# Editing a helical minibinder against a GNAT acetyltransferase domain

An isoleucine on a helix of the target, surrounded by side chains from two binder helices, was the most distinctive residue of this site. The target was an acetyltransferase (GNAT) domain-containing protein from Hyphomicrobiales, and the binder had 81 residues. All structures and binding outcomes described here were computed rather than measured.

Target sequence: MTTPKIEPPCPIAAAHDRTPFGCGNPVLDDWLKQRALSSEGRSARTYVLCSGETVIGYYCLATGAEKRVGMPKKIRQGNPDPVPLIIIGRLAVDSRFHGQGLGAALLKDALTRAAAASEIVGARAVLVHAIDDKAVAFYAKAQFVEFPGGSRTMFLPIETLLAAISKE

Starting binder: DDELFQKMLQIVIDYAPFLIRLLEKGYLKNSKEALDAYEKMVESVKKMYKKSKEGNSEEYKSFLKEAQEYLEILKSIIKKQ

Predicted structure:
Amino acid sequence: MTTPKIEPPCPIAAAHDRTPFGCGNPVLDDWLKQRALSSEGRSARTYVLCSGETVIGYYCLATGAEKRVGMPKKIRQGNPDPVPLIIIGRLAVDSRFHGQGLGAALLKDALTRAAAASEIVGARAVLVHAIDDKAVAFYAKAQFVEFPGGSRTMFLPIETLLAAISKE
Amino acid sequence: DDELFQKMLQIVIDYAPFLIRLLEKGYLKNSKEALDAYEKMVESVKKMYKKSKEGNSEEYKSFLKEAQEYLEILKSIIKKQ
Repeated sequence: MTTPKIEPPCPIAAAHDRTPFGCGNPVLDDWLKQRALSSEGRSARTYVLCSGETVIGYYCLATGAEKRVGMPKKIRQGNPDPVPLIIIGRLAVDSRFHGQGLGAALLKDALTRAAAASEIVGARAVLVHAIDDKAVAFYAKAQFVEFPGGSRTMFLPIETLLAAISKE
Repeated sequence: DDELFQKMLQIVIDYAPFLIRLLEKGYLKNSKEALDAYEKMVESVKKMYKKSKEGNSEEYKSFLKEAQEYLEILKSIIKKQ
């Protein structure tokens, strides 16, 4: 089977064909199809991975802040209240393209953008909500650490992210 | 103005992975020069953000102009590829 060239992630646009997308989670499928484009123009952005014009993966990146009192000690020390964060709101790959490292490629792109944004807005960590234990393992490989209490809320301190990028 | 800052912030965010991909593929002959221009653009946009929060319109405009100049330098380096 020959697939069209997979382009690097880019901002979502009307020309991108979202209709065939299916990642195995109907909430994530429906959000991409129904809400992602209309949600542009706020502090959140959606980036798509395409084969040709067809969307085969996406993630959302937003700036935000969370109350310091609920955070792990590593994030709370020396930081303002609320703590400024970069949030990866969603990350999904079409199930027909699983097993090809595309999730890791999406995450690498998201973290590159997060590092750039953090330099300007002073974010202290990248935050994700892992939807299941498989997602927890996925983010843990990228040095995300789960909040205490098993919530599957995970964070990557900005210093850790910047150190990893400078080695590469 | 907030709209101008958001535009420059988006440019910084979008250029980061683009430059990294060019470096990884070896498409950027003058990589040190390009990275230097990018870093200076980032610093100028960071100062725009700070001056916007302080309400200092004159310094904000100065850093906006500086950021735009570094963006043009970066674009020029990339076009030479």

That isoleucine, target Ile120, was contacted by binder Phe5, Leu9 and Val12 in helix 1 and Val45, Lys46 and Tyr49 in helix 2. Each round edited the binder's parent sequence, the best design up to that point.

## Round 1

Phe5→Leu + Asp14→Gln was predicted to fall far behind the parent sequence and gave no reliable pose. Phe5 had rested on target Ile120, and Asp14 had formed a salt bridge with target Arg113. Leucine offers less surface and glutamine no charge, so either could have been responsible.

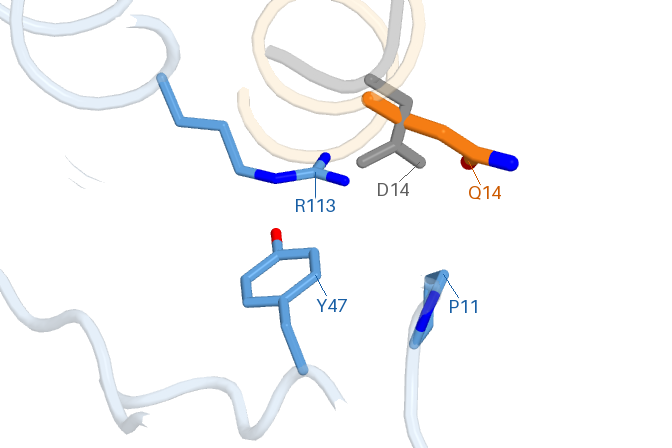
Asp14→Gln near target Pro11, Tyr47 and Arg113, with the old side chain gray, the new one orange and target residues blue. Here and below, any dashes link polar atoms that lie close in one sampled model; the discussion ignores those that don't recur across predictions.

## Round 2

The Val12→Tyr + Val42→Ile variant was expected to associate much less readily than its parent, and its placement was uncertain. Both valines lay by target Ile120, Val42 only grazing it, so larger side chains may have crowded the contact.

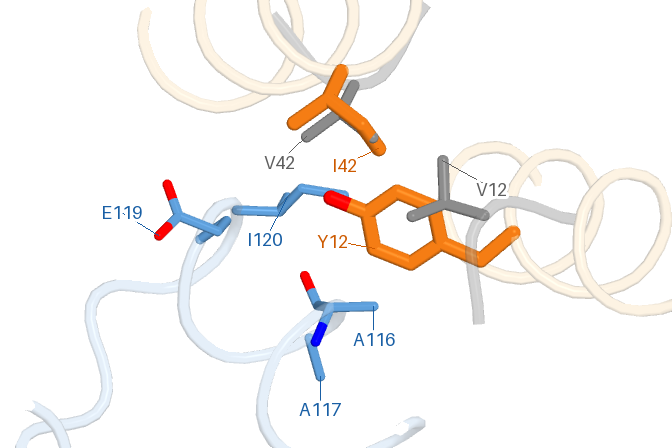
Val12→Tyr + Val42→Ile, overlaid on the earlier pose, near target Glu119 and Ile120.

## Round 3

Ala16→Pro + Arg21→Leu + Val45→Tyr was strongly detrimental to predicted binding, leaving no credible complex. Proline may have distorted helix 1, leucine could not keep Arg21's salt bridge to target Asp109, and tyrosine added bulk beside target Ile120.

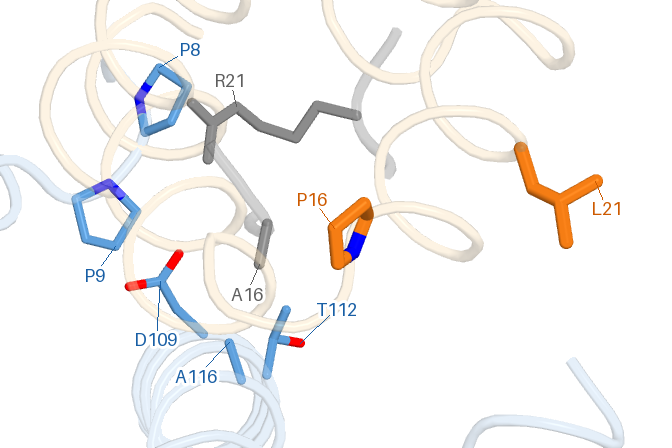
Ala16→Pro + Arg21→Leu, overlaid on the earlier pose, near target Pro8, Asp109 and Thr112.

## Round 4

After Gln10→His + Ile13→Gln, the modelled binder held on far more loosely, with no dependable pose. Gln10 had hydrogen-bonded to target strand residues Arg45 and Tyr47. Ile13 had lain against target Arg113 and Ala117, where a polar amide probably fitted poorly.

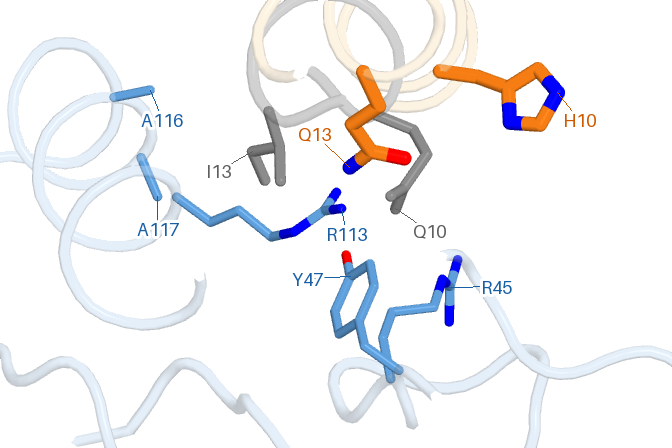
Gln10→His + Ile13→Gln, overlaid on the earlier pose, near target Arg45, Tyr47, Arg113 and Ala117.

## Round 5

Asp14→His + Ile20→Val + Val45→Ala left a much weaker predicted binder that could not be placed with confidence. The edits removed the acid facing target Arg113 and trimmed side chains near target Thr112 and Ile120.

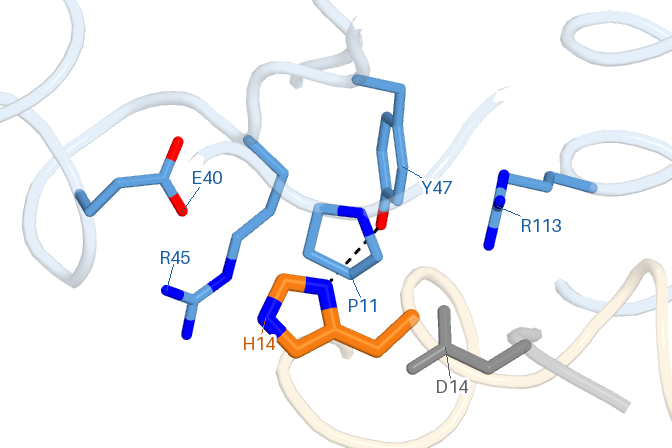
Asp14→His near target Arg45, Tyr47 and Arg113.

## Round 6

With Leu9→Ile + Ile20→Tyr in place, the binder was predicted to trail its parent badly. Ile9 retained target Ile120, and Tyr20 lay against target Thr112, which Ile20 had only brushed. Asp14 lost its salt bridge to target Arg113, a loss that new backbone hydrogen bonds to that arginine apparently did not offset.

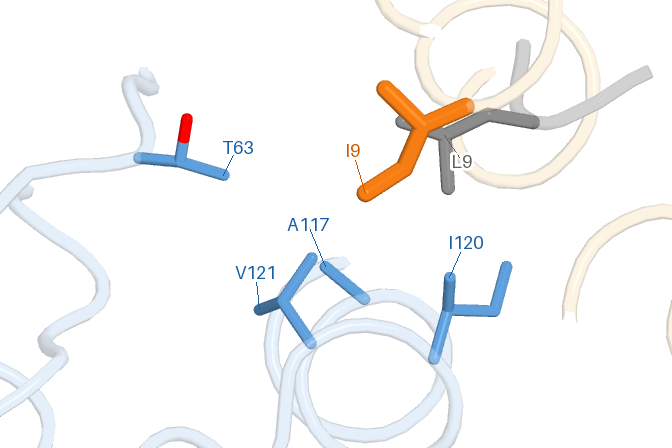
Leu9→Ile near target Ala117, Ile120 and Val121.

## Round 7

Pro17→Ala + Ser57→Glu roughly matched the parent sequence in predicted binding and was not kept. Ala17 still touched target Arg113 but gave up proline's contact with Thr112, suggesting that the ring was dispensable. Position 57, in helix 3, made no lasting contact.

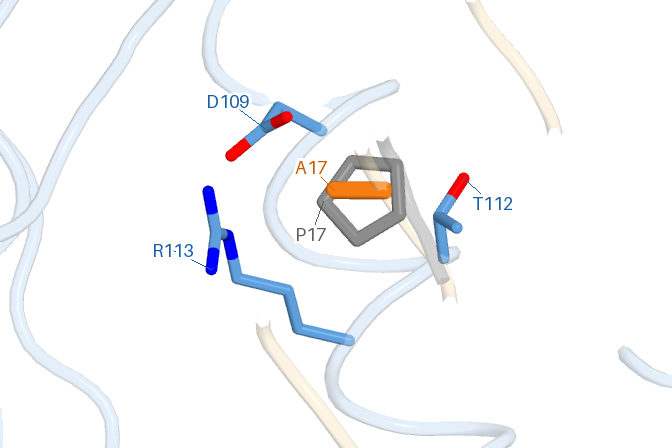
Pro17→Ala near target Thr112 and Arg113.

## Round 8

The Leu9→Met + Lys46→Leu variant was expected to associate far less readily, and no trustworthy pose emerged. Both original residues had bordered target Ile120. Their replacements were hydrophobic, so side-chain shape or the lysine's charge may have mattered.

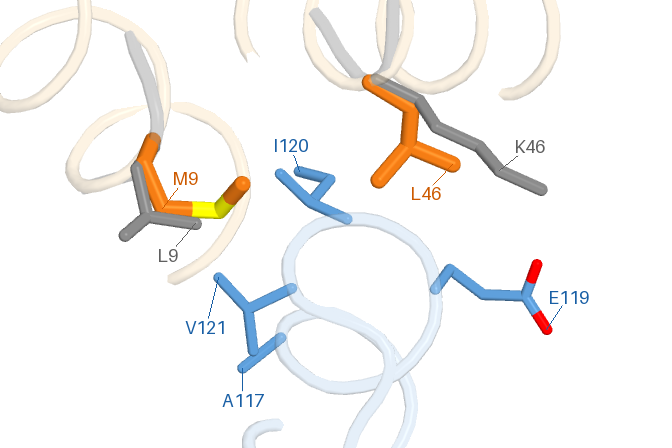
Leu9→Met + Lys46→Leu, overlaid on the earlier pose, near target Glu119 and Ile120.

## Round 9

Gln10→Tyr + Pro17→Ala + Glu24→Arg was beneficial for predicted binding and became the parent sequence. Tyr10 lay against target Arg45 without glutamine's hydrogen bonds, and Ala17 kept target Arg113. Position 24 exchanged a salt bridge with target Lys108 for one with Glu168, although its positive charge now sat near Lys108.

Binder Phe5, Leu9 and Lys46 also gained contacts with target Val121, Ala117 and Glu119, respectively. Round 7 suggested that Ala17 contributed little, but the other two edits could not be separated.

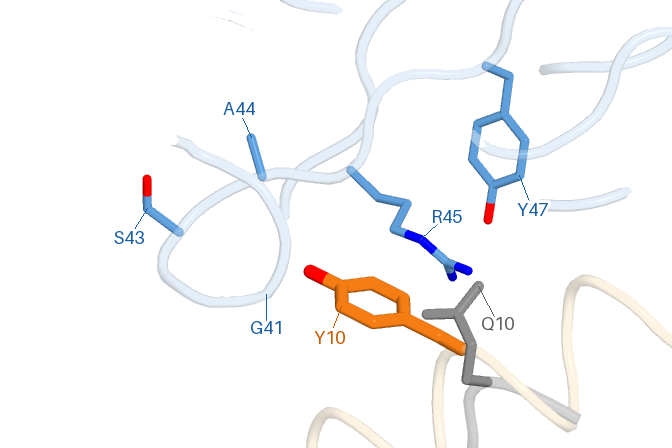
Gln10→Tyr near target Arg45 and Tyr47.

## Round 10

After Ile13→Leu + Arg21→Lys, the binder's computed hold was much looser. Leu13 packed against target Leu61 instead of Arg113 and Ala117, while Lys21 lost arginine's contacts with target Pro8 and Asp109. The salt bridges of binder Asp14 and Arg24 also disappeared, suggesting that these conservative edits shifted helix 1.

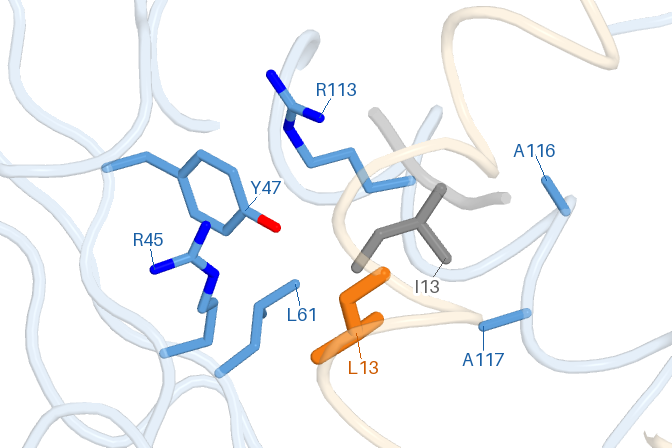
Ile13→Leu near target Leu61, Arg113 and Ala117.

## Round 11

Tyr10→His + Ile13→Val + Ala17→Ile left a weaker predicted binder. All three positions kept their target partners, with Val13 adding Ala116 and Ile17 adding Thr112. However, binder Asp14 lost a hydrogen bond to target Tyr47 and binder Tyr49 left target Ile120, which may have outweighed those gains.

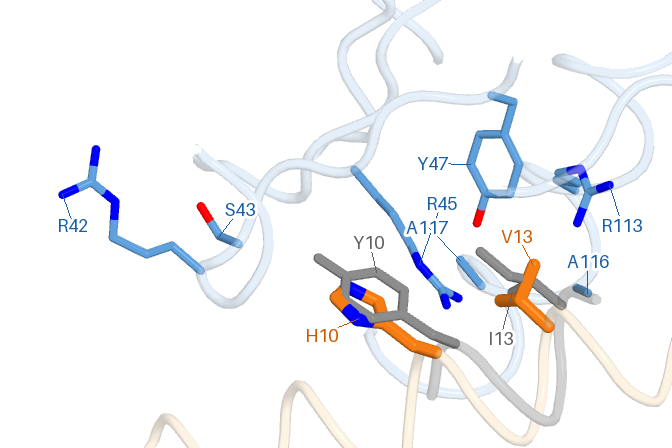
Tyr10→His + Ile13→Val near target Arg45, Arg113, Ala116 and Ala117.

## Round 12

With Asp1→Met + Gln6→Met in place, the binder was predicted to outbind its parent, and both edits were carried forward. Position 1 stayed clear of the target, and position 6 still only skimmed target Thr63, so the contacts did not explain the gain.

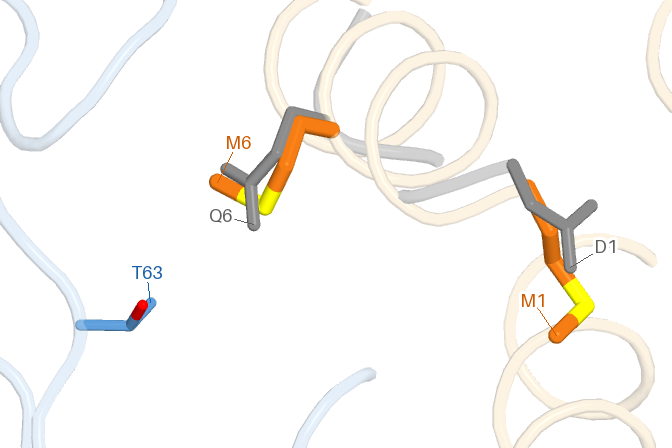
Asp1→Met + Gln6→Met, with target Thr63 drawn.

## Round 13

Asp14→Val + Val45→Met ranked far below the parent sequence in predicted binding and lacked a reliable pose. In this parent, Asp14 formed salt bridges with target Arg45 and Arg113 and hydrogen-bonded to Tyr47. Valine's side chain could do none of this, and methionine added length beside target Ile120.

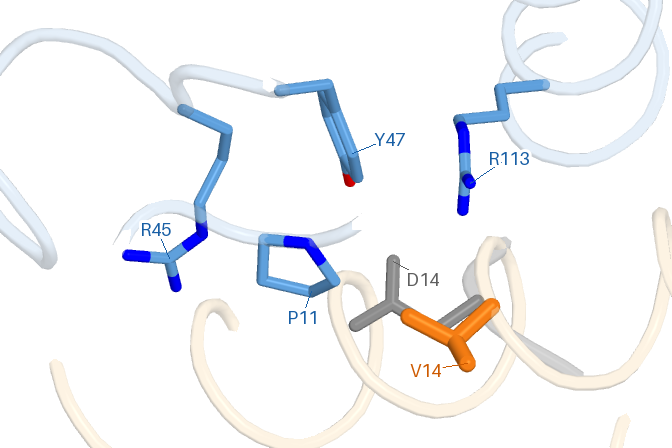
Asp14→Val near target Arg45, Tyr47 and Arg113.

## Round 14

The Asp14→Tyr + Val42→Ile variant was expected to associate much less readily, with its position unresolved. Tyrosine can form hydrogen bonds but lacks the charge to pair with the two target arginines. Isoleucine also enlarged a side chain already against target Glu119 and Ile120.

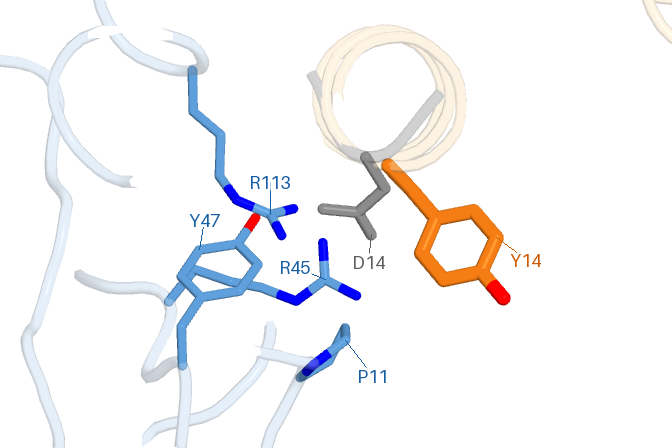
Asp14→Tyr, overlaid on the earlier pose, near target Arg45, Tyr47 and Arg113.

## Round 15

Ile20→Ser + Tyr60→Phe benefited predicted binding and gave the new parent sequence. Ser20, like isoleucine, only brushed target Thr112, and position 60 in helix 3 remained outside the interface. The contacts offered no explanation for the improvement.

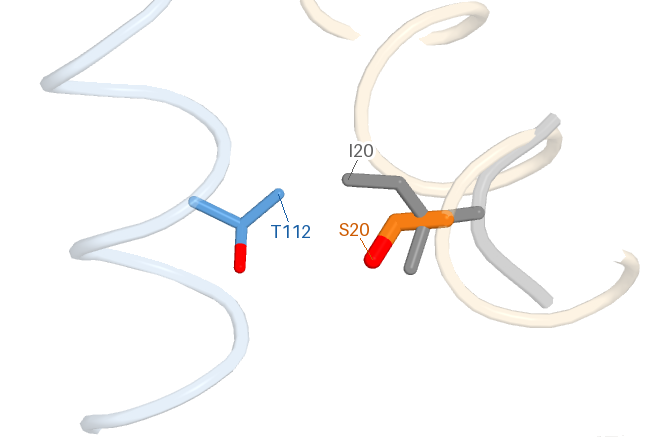
Ile20→Ser near target Thr112.

## Round 16

After Arg24→Glu + Val42→Gly, the modelled binder held on far more loosely and had no convincing pose. Glutamate should have relieved the repulsion with target Lys108. Glycine, however, removed the side chain touching target Glu119 and Ile120 and may have destabilized helix 2.

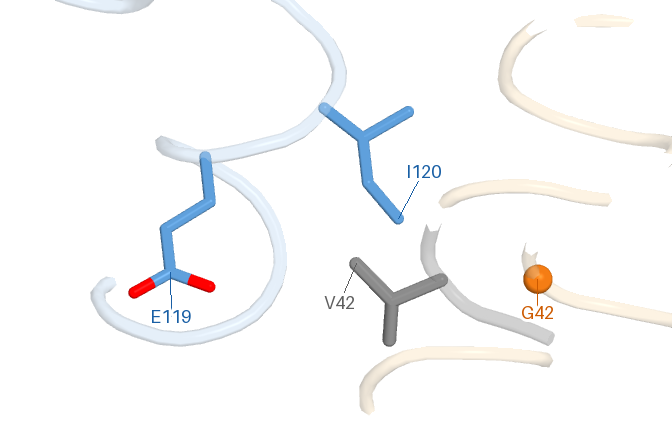
Val42→Gly near target Glu119 and Ile120.

## Round 17

Ser20→Ala + Arg24→Asn + Lys46→Tyr left a much weaker predicted binder. Ala20 still grazed target Thr112, and Asn24 had no steady partner. Tyr46 kept target Ile120 but lost Glu119, as did binder Val42, suggesting that helix 2 sat less well without the lysine.

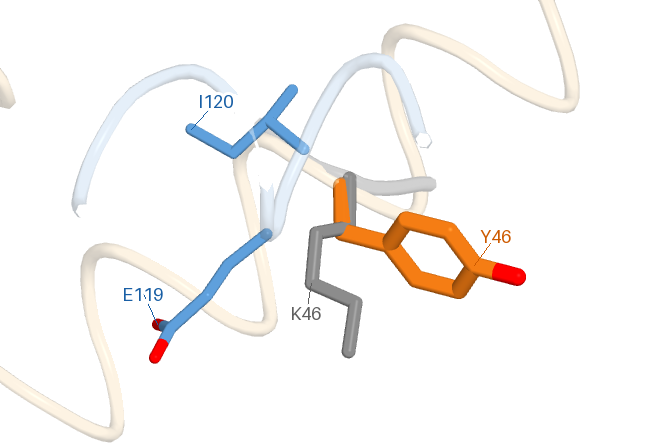
Lys46→Tyr near target Glu119 and Ile120.

## Round 18

With Phe5→Tyr + Ile13→Trp + Arg21→Tyr in place, predicted binding fell far short of the parent's, and no pose was dependable. Tryptophan was probably too large for Ile13's place against target Arg113, Ala116 and Ala117. The tyrosines also altered contacts with target Ile120 and Val121 (position 5) and Pro8 (position 21).

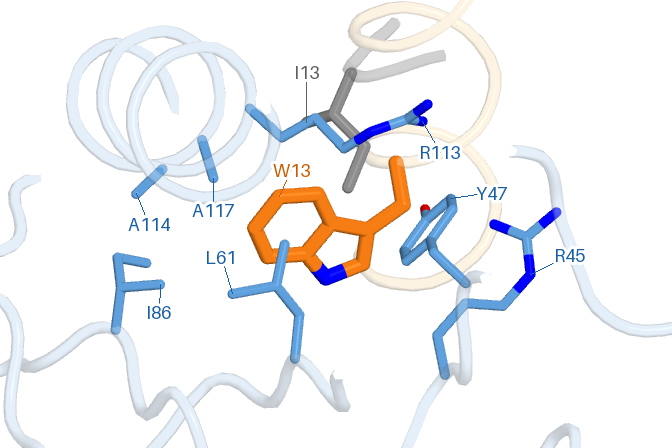
Ile13→Trp, overlaid on the earlier pose, near target Leu61, Arg113 and Ala117.

## Final design and what the target favors

The best design came from round 15 and combined Asp1→Met + Gln6→Met + Gln10→Tyr + Pro17→Ala + Ile20→Ser + Glu24→Arg + Tyr60→Phe. It was predicted to bind far better than the starting design, with a confidently modelled interface.

Final binder: MDELFMKMLYIVIDYAAFLSRLLRKGYLKNSKEALDAYEKMVESVKKMYKKSKEGNSEEFKSFLKEAQEYLEILKSIIKKQ

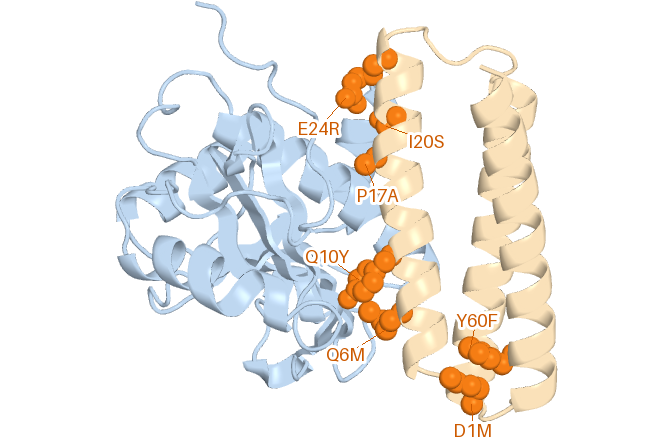
The whole final complex, with the target pale blue, the binder pale orange and side chains that differ from the start as orange spheres.

Because edits always came in groups, preferences at single positions remain inferences. The predictions favored a close-fitting, largely nonpolar cradle around target Ile120 and its neighbors, made of binder Phe5, Leu9, Val12, Val42, Val45 and Tyr49, with Lys46 also reaching target Glu119. They favored isoleucine at binder position 13, against target Arg113, Ala116 and Ala117, and an acid at position 14, where aspartate engaged target Arg45, Tyr47 and Arg113.

Around this core, the preferred design placed an aromatic Tyr10 on target Arg45, a small Ala17 on Arg113 and a long Arg21 on Pro8. Improvements came with edits at the rim or outside the interface. The predictions argued against removing the charge at position 14, replacing Ile13 or Arg21 even conservatively, and enlarging, shrinking or reshaping the side chains around target Ile120.